Interviewer: Here are a DUF317 domain-containing protein and an 80-residue minibinder designed against it.

Target: MDPIIDCESHDEQGWWSLSVQRAGDGWELEVGNRWGSETMPFAGPDEVREFARTLLDLPTEPAPYQYDWEFEDPGDPSGWPFPGGATLHLATEPQADHRPYFVFQSWSNTRLGPALGLEVVCDNVPVEELRTQARALLSSLPT

Starting design: MSRAERRLLARMQLFGKRVARKAKKYFKKSGESELELPRLFQAGDEQILVHITVKLLEDGSVVVILEYEDKRLELEFDVD

How does the binder sit?

Designer: Its first helix crosses the target's sheet. Binder R3, R6, R7 and R11 form salt bridges with target E93, D123 and E119, while V19, K22 and Y26 reach an aromatic patch of target W80, F82 and W107. From the binder's strands, Q42 and Q47 meet target W35. All structures and outcomes here are model predictions, plausible but untested by experiment.

Interviewer: Each candidate alters the parent, the best binder so far. What about F to D at position 15 and Q to V at 47?

Designer: It scores far below the parent, with no reliable pose. Binder F15 rests against target Q105, and Q47 against W35. Both replacements are shorter, and aspartate may be costly to bury, but either change could be responsible.

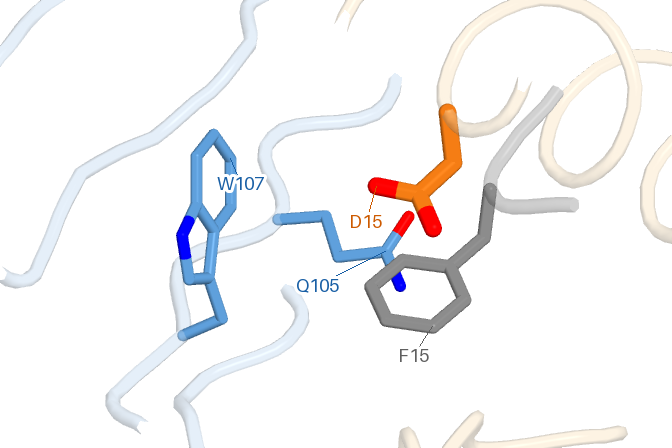
F to D at position 15 near target Q105 and W107, with the old side chain gray, the new one orange and target residues blue. These views use one predicted model apiece and draw its polar contacts as dashes; the description keeps to bonds found in a majority of the models.

Interviewer: And F to K at 15, with Q to I at 47?

Designer: Predicted affinity is again much lower, and the placement uncertain. Opposite charges at 15 fare alike, suggesting a preference for a neutral side chain, though both come with a branched hydrophobic residue at 47.

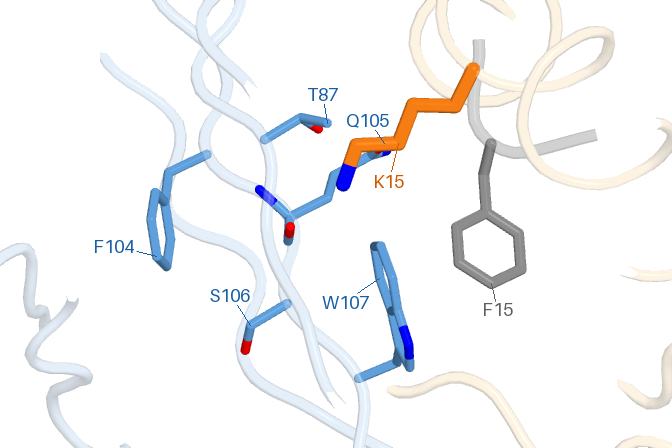
F to K at position 15, overlaid on the parent's pose near target T87, Q105 and W107.

Interviewer: What follows from E to D at 32, L to F at 40 and F to W at 41?

Designer: They are predicted to diminish binding. Binder position 32 stays off the interface, and the enlarged strand residues only graze target L116. The binder shifts, gaining a salt bridge from K17 to target D68 but losing that from K22 to E70, perhaps to accommodate the bulk.

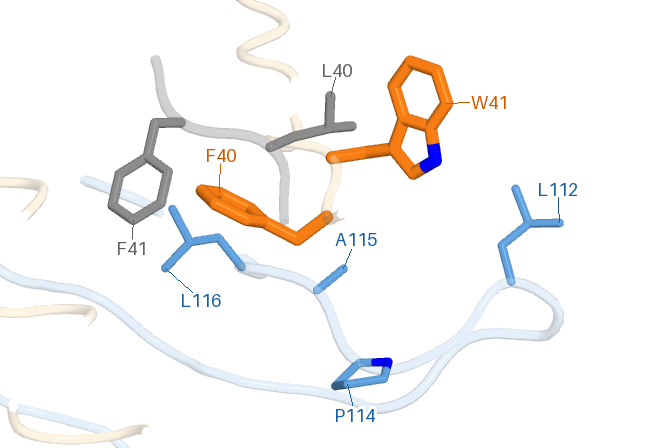
L to F at position 40 and F to W at 41 near target P114, A115 and L116, with the parent overlaid on the new pose.

Interviewer: Suppose K goes to R at 22, and R to H at 39?

Designer: That scores below the parent. Binder R22 keeps target E72 and W107 but loses E70 and F82. The shorter H39 gives up arginine's hydrogen bond to the backbone of target S106, so reach may matter there.

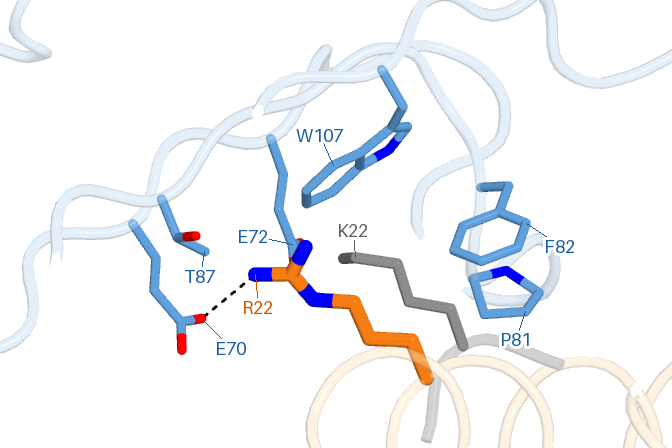
K to R at position 22 among target E70, E72, F82 and W107.

Interviewer: How about R to E at 7 with F to L at 41?

Designer: Predicted affinity is far lower, and no dependable pose emerges. Binder R7 pairs with target E93 and D123, which would probably repel glutamate. F41 only brushes the target, but its replacement could contribute too.

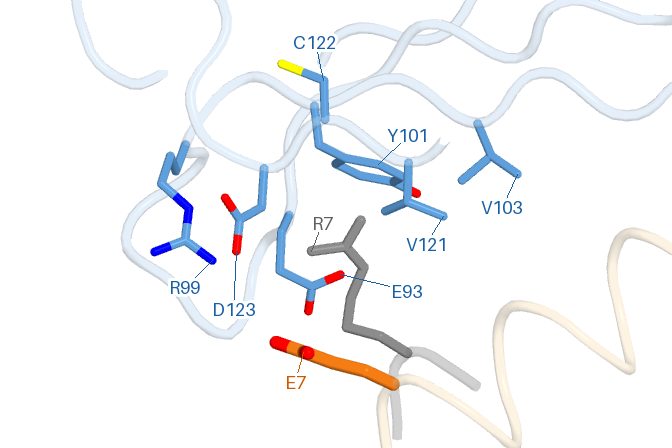
R to E at position 7 near target E93, Y101 and D123.

Interviewer: What do L to E at 40 and G to Y at 44 do?

Designer: Together they are predicted to diminish binding. Binder Y44 lies against target W35 and L118, where glycine offered little, but E40 makes no lasting contact. The binder moves, and its helix loses packing from F15 to target Q105 and R18 to T87. A local gain may cost fit elsewhere.

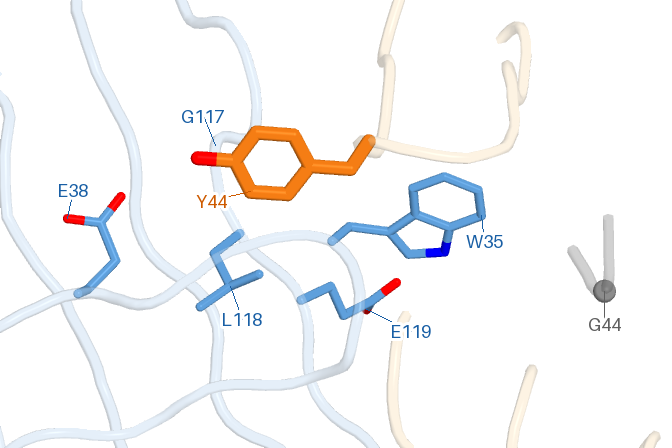
G to Y at position 44 near target W35 and L118, with the parent overlaid on the new pose.

Interviewer: Take L to M at 14, Q to N at 42 and D to S at 45.

Designer: The candidate scores far below the parent and has no trustworthy pose. In the parent, L14 meets target H89 and D45 makes a backbone hydrogen bond with R34. Q42 nestles against target W35 and V121 while bonding to the Q13 backbone. Asparagine may be too short for that, though nothing isolates it.

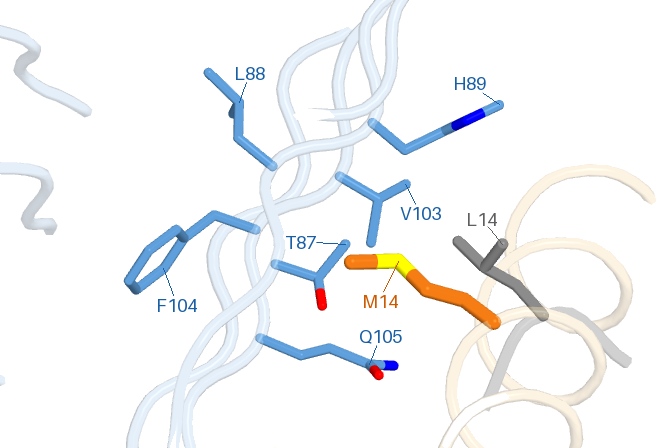
L to M at position 14 near target H89, V103 and Q105.

Interviewer: And R to I at 11, E to W at 32 and Q to M at 42?

Designer: Here predicted affinity is much lower, with the binding position unresolved. Isoleucine cannot reproduce binder R11's salt bridge to target E119, and methionine lacks Q42's hydrogen-bonding amide. Removing polar groups from both central sites is a plausible cause.

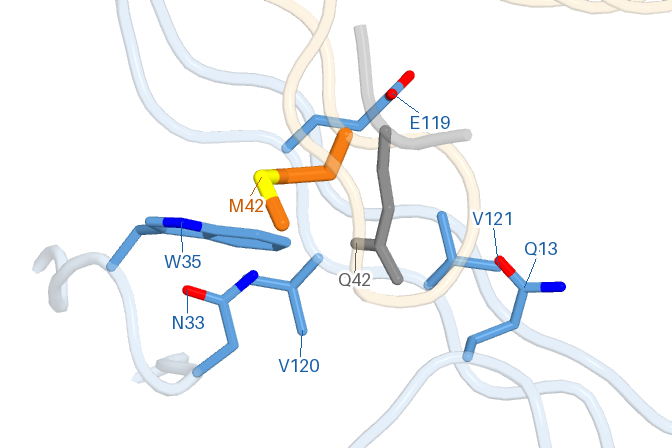
Q to M at position 42, overlaid on the parent's pose near target Q13, W35 and V121.

Interviewer: What about V to I at 19 and L to F at 37?

Designer: This pair is predicted to boost binding and becomes the parent. Binder I19 keeps the contact with target F82, and F37 reaches W80, whereas leucine only skimmed A115. Larger hydrophobic groups may cover the aromatic patch better.

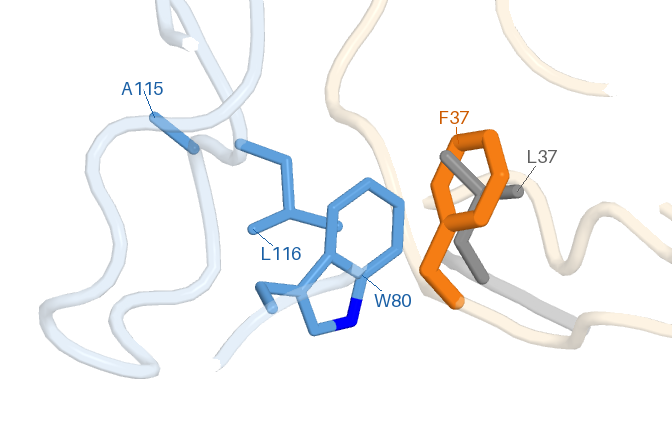
L to F at position 37 near target W80, A115 and L116.

Interviewer: On that parent, L to I at 14 and Q to R at 47?

Designer: It scores far below. Binder I14 still meets target H89, and R47 still meets W35, so the contacts don't explain the drop.

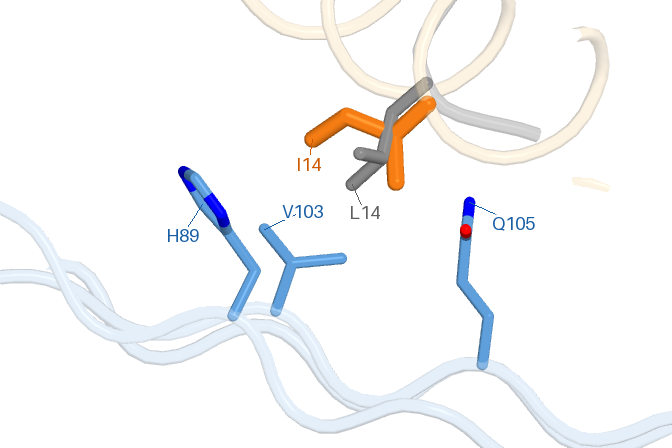
L to I at position 14 beside target H89, V103 and Q105.

Interviewer: How do R to V at 7, Y to F at 26 and L to K at 35 fare?

Designer: They are predicted to diminish binding sharply. Binder positions 26 and 35 stay against target P81, but V7 loses the salt bridges to E93 and D123 with no steady contact in exchange. Valine may be too small. Binder K22 also leaves target F82.

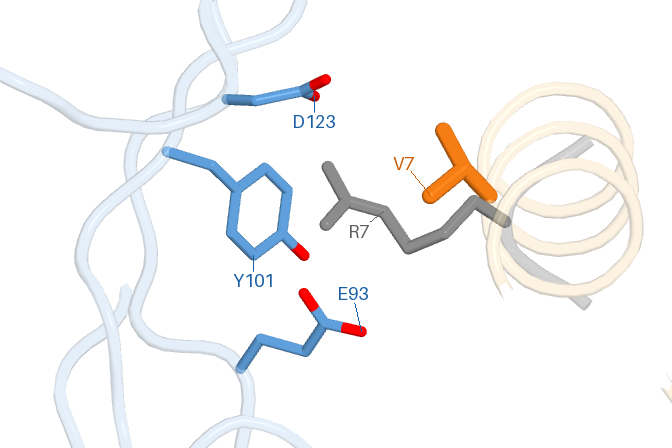
R to V at position 7 near target E93, Y101 and D123.

Interviewer: Then R to Y at 7, with P to M at 38?

Designer: Predicted affinity is far lower. Binder Y7 trades its salt bridges for packing against target Y101, V121 and D123, while R6 loses its bridge to E93. M38, like proline, scarcely reaches the target. The ring may fit awkwardly, or the strand may need proline's rigidity.

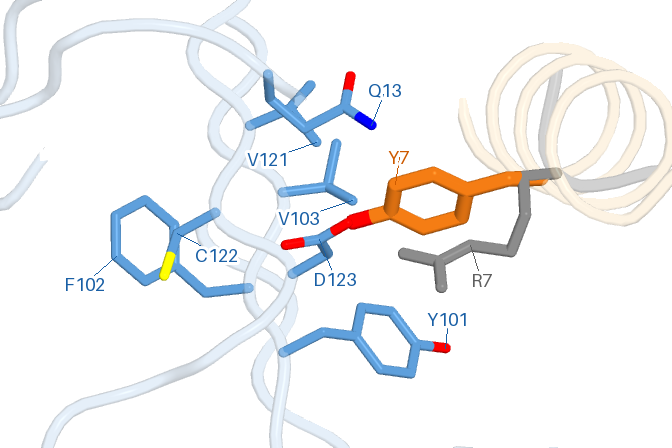
R to Y at position 7 among target Y101, V121 and D123.

Interviewer: What of R to I at 11, F to L at 41 and E to R at 46?

Designer: That combination scores far below the parent, without a credible pose. Binder R11 stretches across target V103, E119 and V121, which short, branched isoleucine may not manage. F41 and E46 are peripheral, but their changes could share the blame.

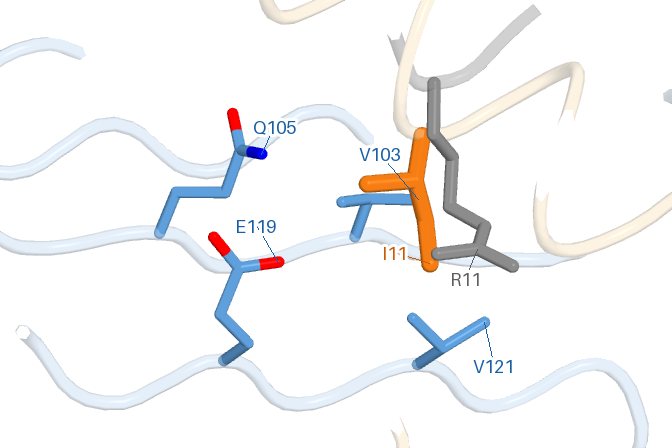
R to I at position 11 near target V103, E119 and V121.

Interviewer: And L to V at 40 with F to L at 41?

Designer: Binding is predicted to diminish greatly. Binder L41 now leans on target L116, but the pose shifts, breaking the links from R3 to target E93 and R6 to Q95. Despite their light contact, the original strand residues may set how the binder sits.

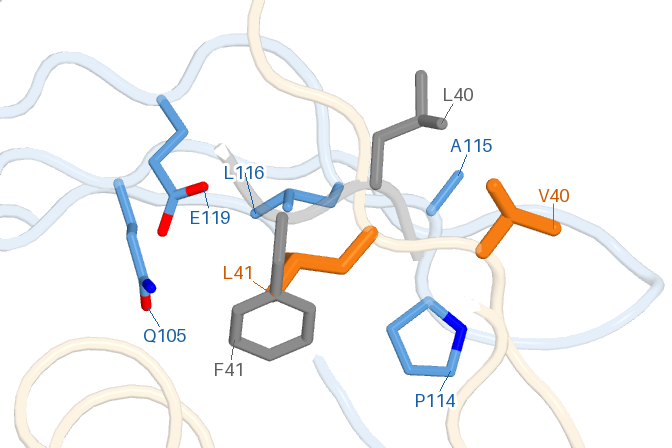
L to V at position 40 and F to L at 41 near target A115, L116 and E119.

Interviewer: What happens with K to L at 22 and Y to H at 26?

Designer: Predicted affinity is higher, and both carry forward. Binder L22 gives up salt bridges to target E70 and E72 but keeps F82 and W107, rings that suit a hydrophobic neighbor. Binder R18 picks up E70. H26 stays against target P81 and adds a hydrogen bond to its backbone. Either change could drive the gain.

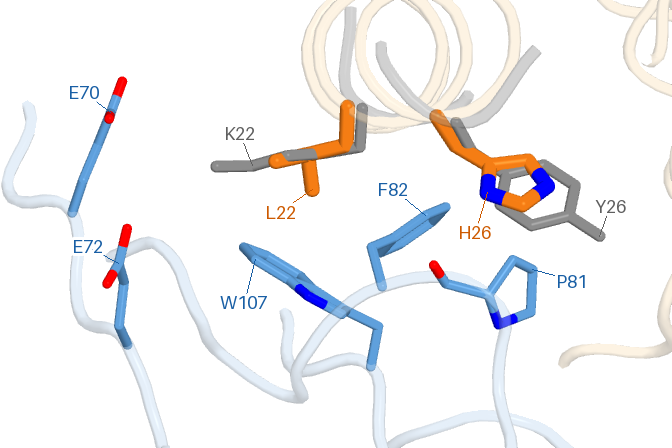
K to L at position 22 and Y to H at 26 near target E70, P81, F82 and W107.

Interviewer: Consider R to L at 7, R to Q at 11 and R to K at 18.

Designer: This scores above the parent and replaces it. Binder L7 exchanges salt bridges for packing against target Q13, Y101, V121 and D123, perhaps fitting better than valine or tyrosine. Q11 loses the bridge to target E119 but retains arginine's packing and backbone bond to Q105. K18 keeps target E70 and W107. So none of these arginines is indispensable, though the credit is shared.

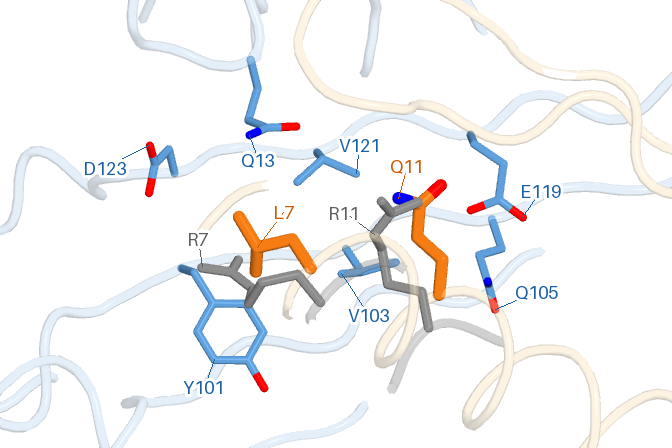
R to L at position 7 and R to Q at 11 near target Y101, V103, E119 and V121.

Interviewer: What about K to E at 18, E to D at 32 and L to I at 35?

Designer: Predicted affinity is essentially unchanged, so the parent stays. Binder E18 faces target E70 with a like charge, but keeps W107 and adds T87. I35 gains packing on target F82, and D32 remains out of contact. The packing may offset the lost salt bridge.

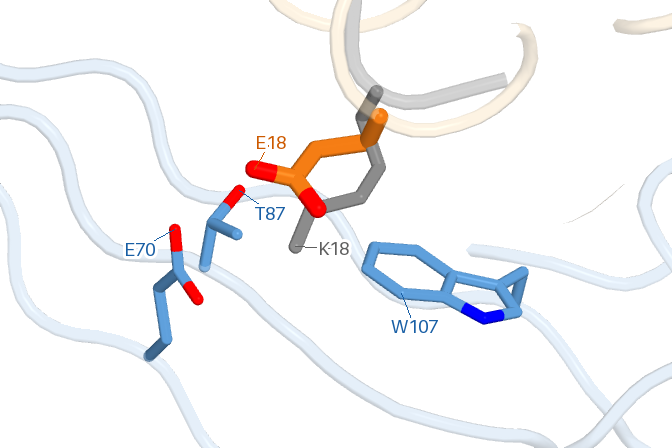
K to E at position 18 near target E70, T87 and W107.

Interviewer: Which design is best overall?

Designer: The one carrying L7, Q11, K18, I19, L22, H26 and F37. It scores far above the start, with a confidently predicted interface. In it, F37 rests on target P114 instead of W80.

Final design: MSRAERLLLAQMQLFGKKIARLAKKHFKKSGESELEFPRLFQAGDEQILVHITVKLLEDGSVVVILEYEDKRLELEFDVD

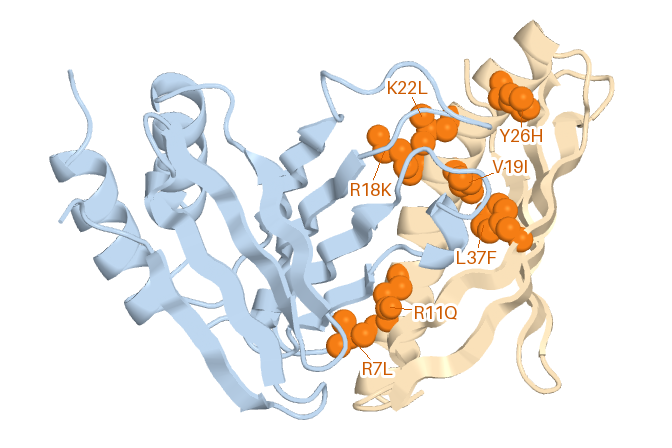
The whole final complex, with the target pale blue, the binder pale orange and side chains that differ from the start as orange spheres.

Interviewer: What does this target want from a binder?

Designer: The predictions favor a helix with positive residues at 3 and 6 near target E93, leucine at 7 against Y101 and V121, and a long polar side chain at 11. They favor L14 and F15 over the sheet, then hydrophobic I19 and L22, with H26, along the target's aromatic patch. Charge at 18 seems negotiable. Beyond the helix, they favor an aromatic at 37, arginine at 39 for hydrogen bonds to the target's backbone, and glutamines at 42 and 47 against target W35.

They disfavor glutamate, valine or tyrosine at 7, isoleucine at 11, charge at 15, and replacing L40 or F41. Every candidate combines changes, however, so each single-position preference remains an inference.